# Nanobody variants against tetrahydromethanopterin S-methyltransferase subunit A

The surface this nanobody covers spans helices, strands and loops, and mixes charged side chains with nonpolar ones and exposed backbone. It belongs to tetrahydromethanopterin S-methyltransferase subunit A from Nitrososphaerota. Every structure described here, like every gain, loss or tie, is a computed estimate rather than a measurement.

The target sequence, which may be a single domain of the protein: MIYEKMENCISEICKYLLPIKHEHFVGKGSRIAICTLSSIRLLTEISNDTKLMNNLAIVGRLLSENKGIDDIINYCIVHKELEHLILCGKDSRGHRAGDSLIALSKNGMTKEGMIIKSKSPRPQLLSSYQEVEIFRDRVTVHNMIEENDLNRIRSYVDEIIQ

The starting nanobody (VHH) sequence: EVQLVESGGGVVQPGGSLRLSCAASGFRLRHFSMAWYRQAAGIERELIASIDHDGDTEYVDSVKGRFTISRDNSENTMYLQMNSLRAEDTGLYYCARLLGKRGAAQYWGQGTLVTVSS

Predicted structure:
């Protein structure tokens, strides 16, 4: 029961962060996560970098400004050691999920669950106000959207590591 | 190891100015939210100013307009410019590195004493 519940939670996060085939990759770290947004190639390149993965909790994607962001918040609530989320790669065109996550981190959410100053089509979250504030208080969201150079991403991670 | 070292405290008359510095080592200051806390005698430390990794600042009402938090990422140093000082500003001033944007302080300096007295 407990084991099955844990696997289901991880599976739901993977589904949102990573479509079935190019899901997510779990690293050996705990403090830093990378989100490559819509970029599958960058996800694969990061996943193959063993030294980088040793410093990451997880690397995955974000495609949806509602369900995807709710899953990231839930990941943060469950994984209390997470302190940094780096957004890189190309944002989803129509959904602008990365842009909305930046807006959430910066501006928060209304009482009705709307991401403040989001330009996405449906920036409505199901996460509670309290859960969103925990995420905003604990996780630094680093805006590297449009960055596709693995060397620059490595350097950024190295500067965060202590 | 993470270290924060405050300096610049001293004795100043009401209406005067002081500039506090917080030298950081063991991490790159630019990637973290940083804050100044103040502790008056017999009172718990209070957050008075913060600056996040994007450079956005927040202040408590009692210091807004008089105090300015800033940082120099090339020198890995945070500052607090304190103008129009009042007797109520007397206390120990601590710099801190915060968890996330506005979370709890993870690391503290030793503090620098500011005394506003005629």
């Amino acid at each position: 029961m407990i084991y099955e519940k844990m696997e289901n939670c991880i599976s739901e996060i993977c589904k949102y962060l990573l479509p079935i085939k190019h899901e997510h990759f779990v690293g050996k770290g705990s403090r830093i996560a990378i989100c490559t947004l819509s970029s599958i190639r960058l996800l694969t390149e990061i996943s193959n970098d063993t030294k980088l993965m040793n410093n990451l909790a997880i690397v995955g994607r974000l495609l949806s400004e509602n369900k995807g962001i709710d899953d990231i918040i839930n990941y943060c609530i469950v994984h209390k050691e997470l302190e940094h989320l780096i957004l890189c790669g190309k944002d989803s065109r129509g959904h602008r999920a990365g842009d909305s996550l930046i807006a959430l981190s910066k501006n928060g959410m209304t009482k009705e669950g709307m991401i403040i100053k989001s330009k996405s089509p449906r920036p409505q979250l199901l996460s509670s106000y309290q859960e969103v504030e925990i995420f905003r208080d604990r996780v630094t969201v680093h805006n590297m959207i449009e960055e596709n150079d693995l060397n620059r991403i490595r350097s950024y991670v190295d500067e965060i590591i202590q | 190891e993470v270290q924060l070292v405050e300096s610049g405290g001293g004795v100043v008359q009401p209406g005067g100015s002081l500039r506090l510095s917080c030298a950081a080592s063991g991490f790159r200051l630019r990637h973290f939210s940083m804050a100044w806390y103040r502790q008056a005698a017999g009172i718990e430390r209070e957050l008075i100013a913060s600056i996040d990794h994007d450079g956005d600042t927040e202040y408590v009402d009692s210091v807004k307009g008089r105090f300015t938090i800033s940082r120099d990422n090339s020198e890995n140093t945070m500052y607090l410019q304190m103008n129009s000082l009042r007797a109520e500003d007397t206390g120990l001033y601590y710099c801190a590195r915060l968890l996330g944007k506005r979370g709890a302080a993870q690391y503290w300096g030793q503090g620098t004493l500011v005394t506003v007295s005629s």

Residues are numbered sequentially along each chain, not by an antibody scheme, and CDR1, CDR2 and CDR3 are the binder's recognition loops. Each variant makes a substitution in the baseline, the best binder so far, and is compared with it.

1. Does Q106→H, replacing a CDR3 glutamine that hydrogen-bonds to target E83, improve modelled recognition of the target? No; predicted recognition is essentially unaffected, and the starting design remains the baseline. The histidine finds no lasting partner, and binder K101 loses its hydrogen bond to the backbone of target S105 while moving away from the like charge of target R136. The glutamine's bond seems dispensable in this setting.

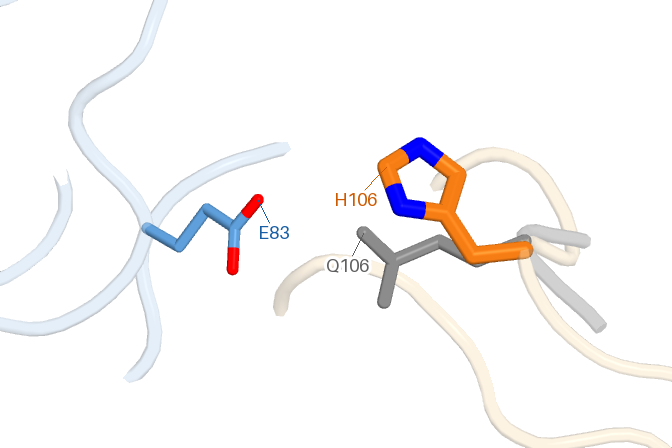
Q106→H beside target E83, with the old side chain in gray, the new one in orange and the target in blue. The close-ups each come from a single predicted structure, whose polar contacts are dashed; some don't hold up in repeat predictions, and the text doesn't count them.

2. How does H53→E alter the computed interaction, given that this CDR2 histidine rests against target T140 and hydrogen-bonds to the backbone of target V141? The predicted interaction is diminished, so histidine stays. The variant cannot be placed reliably on the target, which leaves no contacts to explain the loss. One possibility is that the site needs a hydrogen-bond donor, which a charged glutamate side chain lacks.

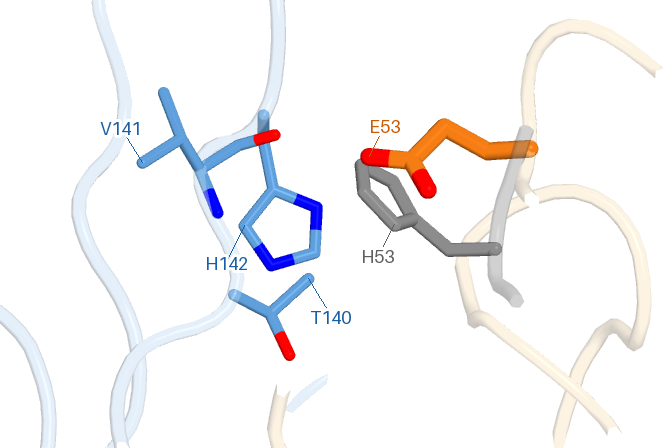
H53→E with target T140, V141 and H142.

3. Is a K101→R variant expected to bind better or worse than the baseline? This CDR3 lysine hydrogen-bonds to the backbone of target S105, lies near the positive target R136, and pairs backbone to backbone with target D137. Predicted binding improves, and the substitution is carried forward. Arginine keeps those contacts and adds a hydrogen bond to the backbone of target R136, while binder R102 settles against target D137. Its broad guanidinium group probably bridges backbone carbonyls more readily than lysine's amine.

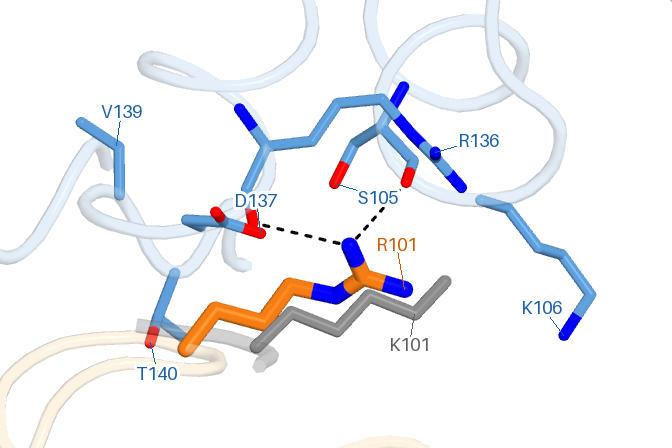
K101→R with target S105, K106, R136 and D137.

4. In what direction, if any, would H53→N move modelled binding, when the histidine engages target T140 and the V141 backbone? Predicted binding stays put, and the baseline is kept. Asparagine reproduces both contacts, plausibly because its amide can stand in for a ring nitrogen. Changes elsewhere appear to balance: among them, binder D52 gains a salt bridge to target K106, while binder R101 loses its bond to the backbone of target R136.

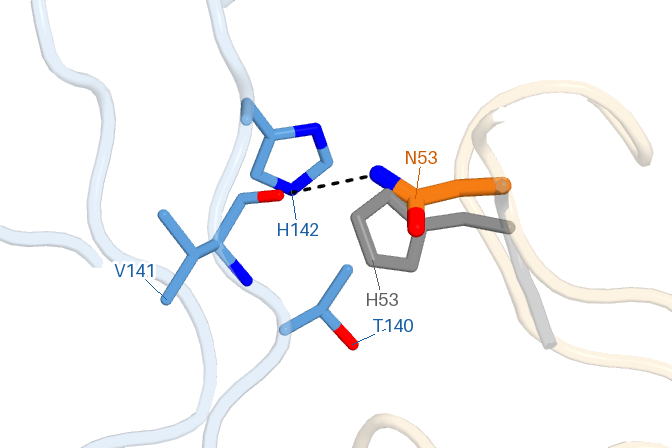
H53→N beside target T140, V141 and H142.

5. Does F32→Y improve predicted recognition where the CDR1 phenylalanine leans on target H84 and I160? No; modelled recognition is about the same, and phenylalanine stays. Tyrosine still lies against target H84 and forms hydrogen bonds to target R31 and the I160 backbone. These may only repay the cost of stripping water from the added hydroxyl.

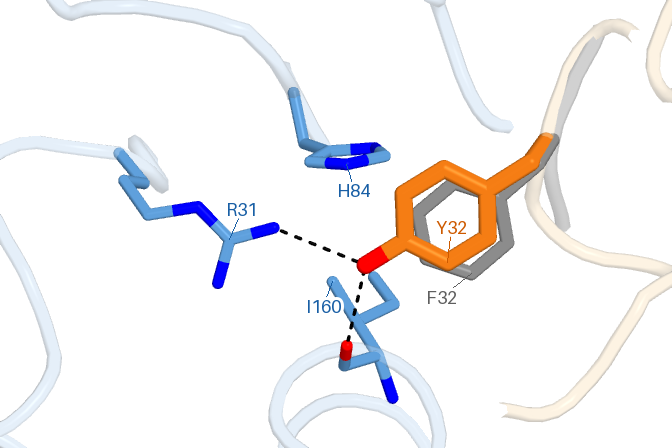
F32→Y with target R31, H84 and I160.

6. How does R102→W alter the predicted interaction? This CDR3 arginine lies near target R136, forms salt bridges with target E133 and D137, and also meets D137 through packing and a backbone hydrogen bond. The computed interaction is diminished, and the variant is set aside. Tryptophan lies against target R136 and D137 without the salt bridges or that backbone bond, and binder R101 lets go of target S105. New contacts elsewhere, including a backbone bond from binder G100 to target D137, apparently cannot compensate.

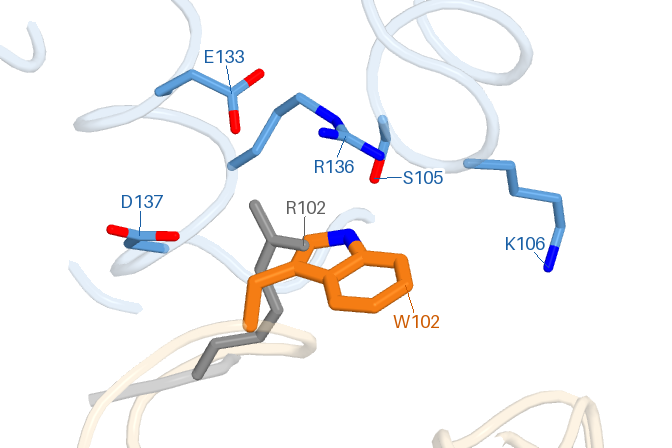
R102→W with target S105, E133, R136 and D137.

7. Is L99→R predicted to bind better or worse than the baseline, whose CDR3 leucine rests against target E83? Computed binding improves greatly, and this variant becomes the baseline. Arginine preserves the packing and adds a salt bridge to target E83, which also regains its hydrogen bond with binder Q106. Giving this carboxylate a positive partner in place of a hydrocarbon likely outweighs the loss of the salt bridge between binder R102 and target E133.

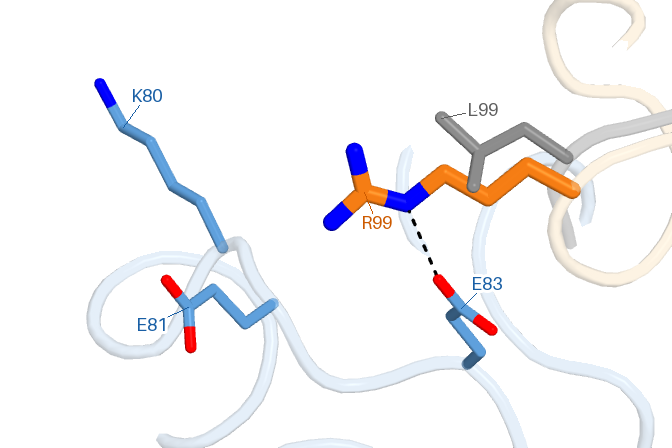
L99→R with target K80, E81 and E83.

8. Which way, if any, would H53→T move computed binding, with the histidine touching target T140 and bonded to the V141 backbone? Predicted binding moves downward, so histidine is retained. Threonine only grazes target T140 and makes no backbone bond. Its short, branched side chain probably cannot span a gap that histidine and asparagine both cross.

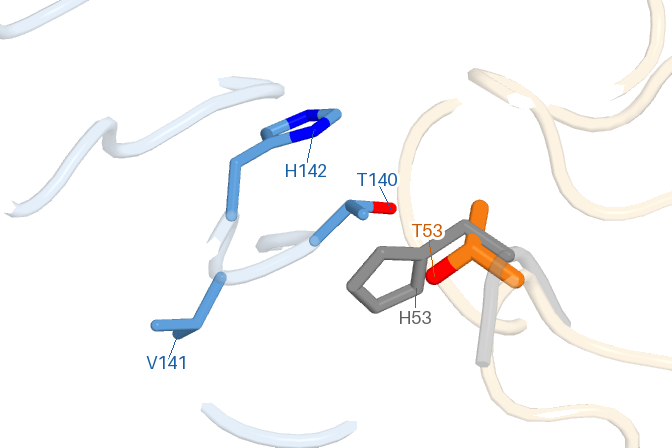
H53→T near target T140, V141 and H142.

9. Does E58→N, at a CDR2 position with no persistent target contact, improve predicted recognition? No; computed recognition is much the same, and the baseline stands. Asparagine likewise stays clear of the target, although binder R102 recovers its salt bridge with target E133. The position seems too remote for this substitution to matter.

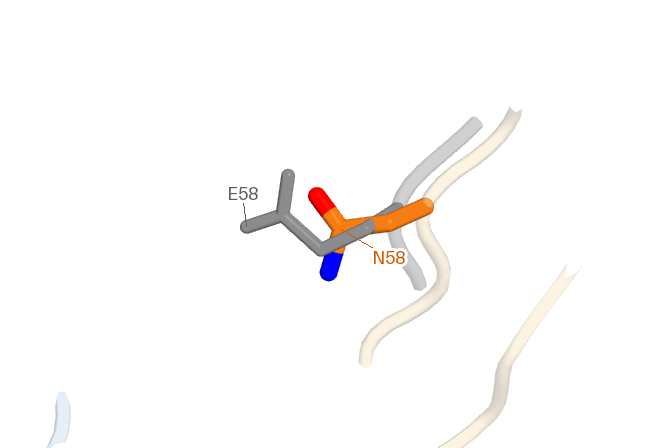
E58→N, with no target residue close enough to be drawn.

10. What does R102→E do to the modelled interaction, given that the arginine holds target D137 through a salt bridge, packing and a backbone hydrogen bond? The predicted interaction is greatly diminished, and arginine stays. Glutamate keeps the packing and backbone bond but puts negative charge beside target D137, and binder R101 loses its bond to target S105. Repulsion would explain why reversing the charge appears costlier than removing it with tryptophan.

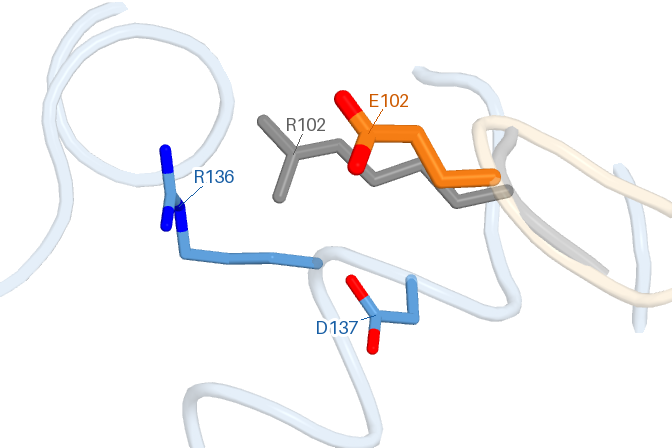
R102→E beside target R136 and D137.

11. Is an H31→L variant predicted to bind better or worse? This CDR1 histidine nestles against target Y156, E159 and I160, and hydrogen-bonds to Y156 and E159. Expected binding is about the same, so the baseline is unchanged. Leucine touches the same residues without any hydrogen bond, suggesting that nonpolar contact can make up for polar bonds on this target helix.

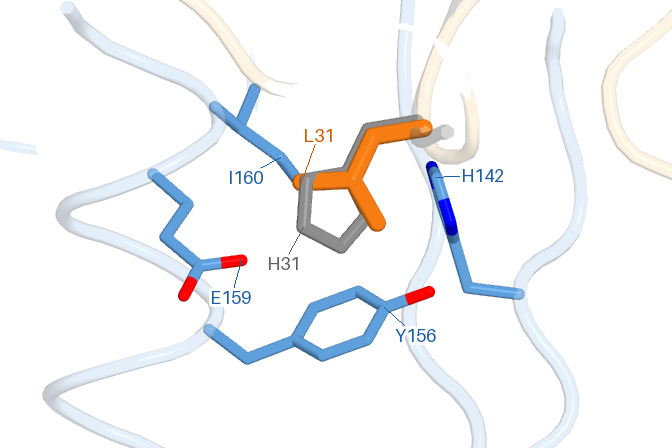
H31→L with target H142, Y156, E159 and I160.

12. In what direction, if any, would R99→E move computed binding, when the arginine lies against target E83 and forms a salt bridge with it? Sharply downward in the prediction, so arginine is kept. Glutamate confronts target E83 with a like charge, and the hydrogen bonds from binder Q106 to target E83 and from binder G100 to target T140 disappear. Arginine, leucine and glutamate rank in that order, which points to charge as the deciding property.

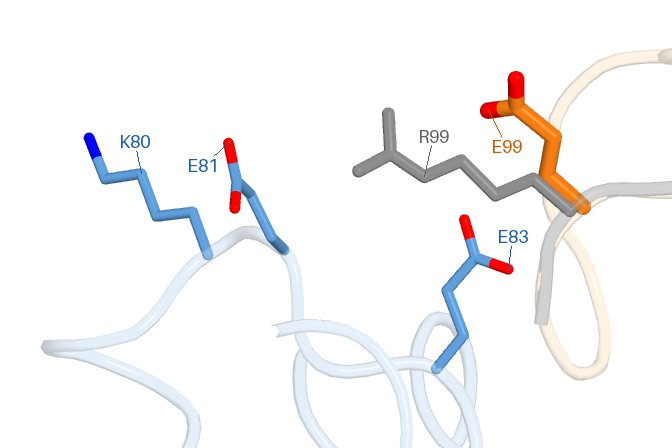
R99→E near target K80, E81 and E83.

13. Does G100→K improve modelled recognition where a CDR3 glycine hydrogen-bonds through its backbone to target T140? No, predicted recognition becomes far worse, and glycine stays. Lysine presses against the similarly charged target R138. Binder positions 100 and 101 lose their backbone bonds to target T140, while target E83 loses its packing with binder R99 and its bond with binder Q106. Charge repulsion may be unsettling the surrounding loop.

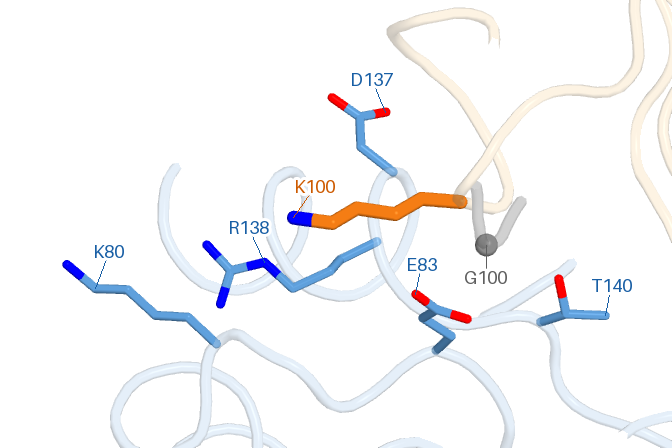
G100→K with target E83, D137, R138 and T140.

14. How does H31→N alter the predicted interaction, given the histidine's packing against target Y156, E159 and I160 and its hydrogen bonds to Y156 and E159? The modelled interaction is diminished, and the variant is dropped. Asparagine retains the hydrogen bonds but packs only against target I160, and binder D56 loses its salt bridge to target K106. Taken with the leucine variant, this suggests that covering the helix matters more than hydrogen-bonding to it.

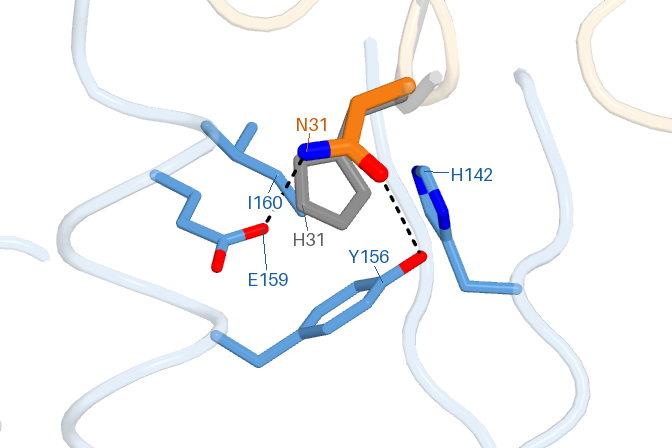
H31→N beside target H142, Y156, E159 and I160.

15. Is G100→M expected to bind better or worse than the baseline, where the glycine backbone bonds to target T140? Neither; predicted binding is about level, and glycine remains. Methionine lies against target R138, and binder R101 gains a backbone bond with target R138 and packing with V139. These may offset the lost backbone bonds to target T140 and the lost bond from binder Q106 to target E83. There is evidently room for an uncharged, flexible side chain.

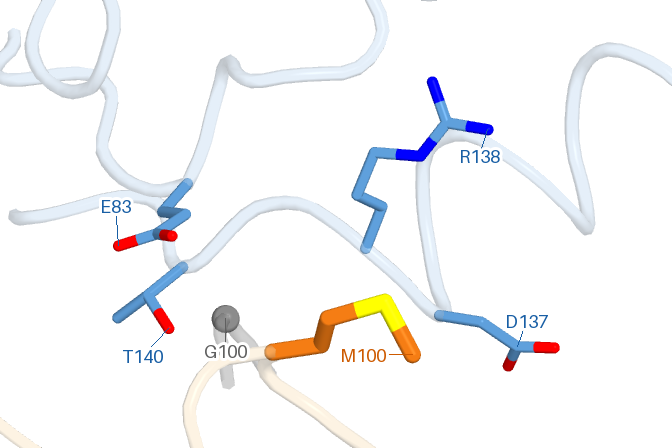
G100→M with target E83, D137, R138 and T140.

16. Which way, if any, would G100→N move predicted binding, replacing that same glycine bonded to target T140? Computed binding falls steeply, and the baseline is kept. Asparagine hydrogen-bonds to the backbones of target R136, D137 and V139. However, binder R99 leaves target E83 for L82 and R138, and binder R101 loses its bond to target S105. The new bonds seem to draw the loop into an arrangement that sacrifices the E83 salt bridge, which methionine preserves.

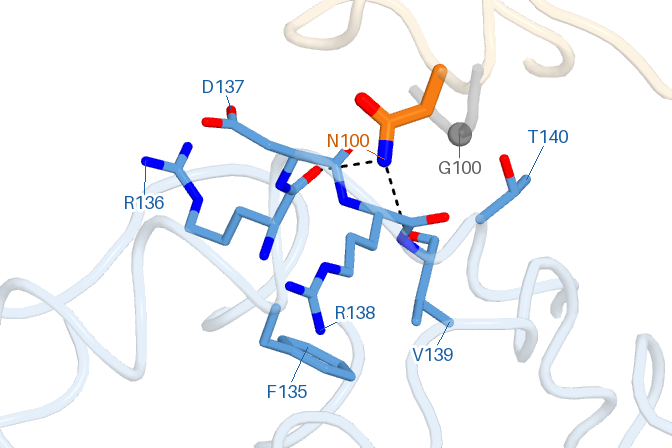
G100→N, with the old binder laid onto the new pose, beside target R136, D137, R138, V139 and T140.

17. Does D56→T, replacing a CDR2 aspartate that forms a salt bridge with target K106, improve computed recognition? No, predicted recognition worsens, so aspartate stays. Threonine hardly reaches the lysine, and new packing between binder H53 and target H142 does not make up the difference. The missing charge pair is the likely cause.

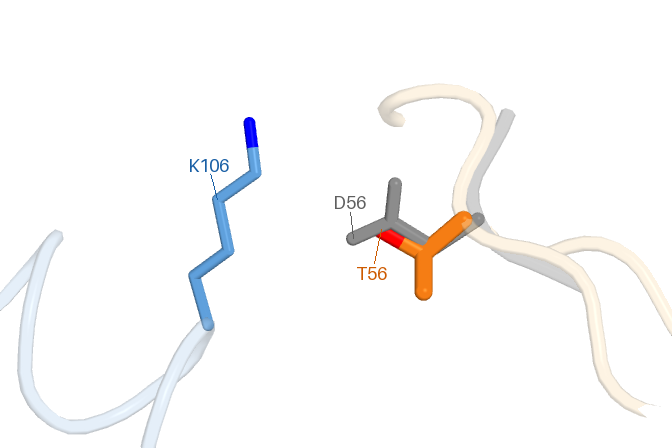
D56→T beside target K106.

18. How does H31→W alter the modelled interaction, where the histidine sits against target Y156, E159 and I160 and hydrogen-bonds to Y156 and E159? The predicted interaction is enhanced, and the substitution is carried forward. Tryptophan keeps the packing and the bond to target E159, gives up the bond to Y156, and extends onto target H142 and M144. Its larger ring probably helps by covering more surface, consistent with the leucine and asparagine results.

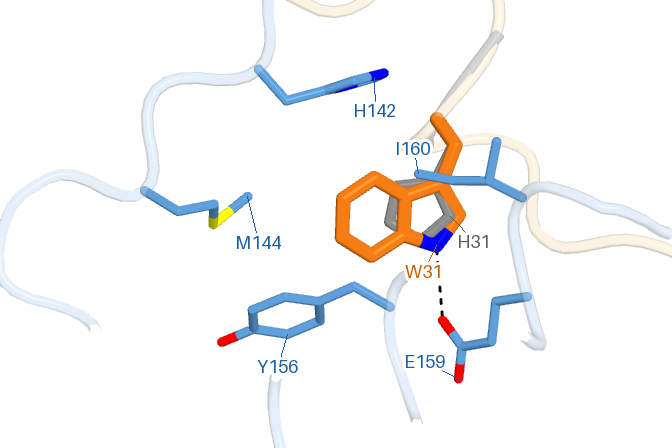
H31→W with target H142, M144, Y156, E159 and I160.

The best design overall carries H31→W + L99→R + K101→R. It is predicted to bind far better than the starting nanobody, and its interface is modelled with confidence.

Its sequence: EVQLVESGGGVVQPGGSLRLSCAASGFRLRWFSMAWYRQAAGIERELIASIDHDGDTEYVDSVKGRFTISRDNSENTMYLQMNSLRAEDTGLYYCARLRGRRGAAQYWGQGTLVTVSS

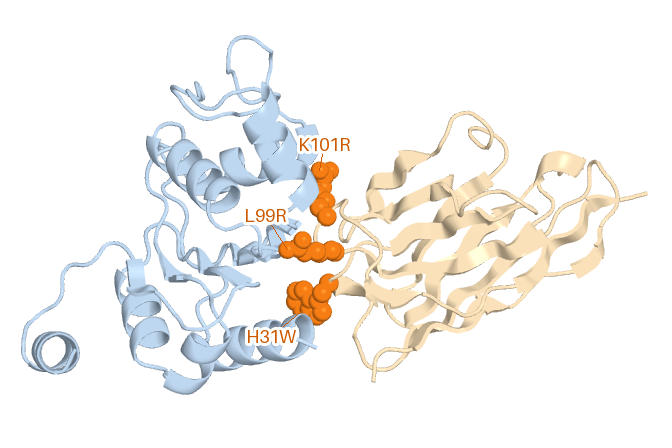
The whole final complex, with the target in pale blue, the binder in pale orange and the side chains that differ from the start as orange spheres.

What, then, does this target want from a binder? The predictions favor arginines in CDR3, each with its own role. Binder R99 pairs with target E83 and brings the largest predicted gain, binder R101 reaches the backbones of target S105 and R136, and binder R102 pairs with target D137. Among them, binder position 100 suits glycine and tolerates methionine.

In CDR1, the predictions favor a large aromatic residue at position 31, spreading from target Y156, E159 and I160 onto H142 and M144, with either phenylalanine or tyrosine at binder position 32. In CDR2, they favor histidine or asparagine at position 53 to reach the backbone of target V141, and aspartate at position 56 to meet target K106.

They weigh most heavily against glutamate at binder positions 99 and 102 and against lysine or asparagine at 100. They also disfavor tryptophan at 102, asparagine at 31, glutamate or threonine at 53, and threonine at 56. Added hydrogen bonds alone do not ensure a predicted gain on this surface, particularly when they come at the expense of a well-placed salt bridge.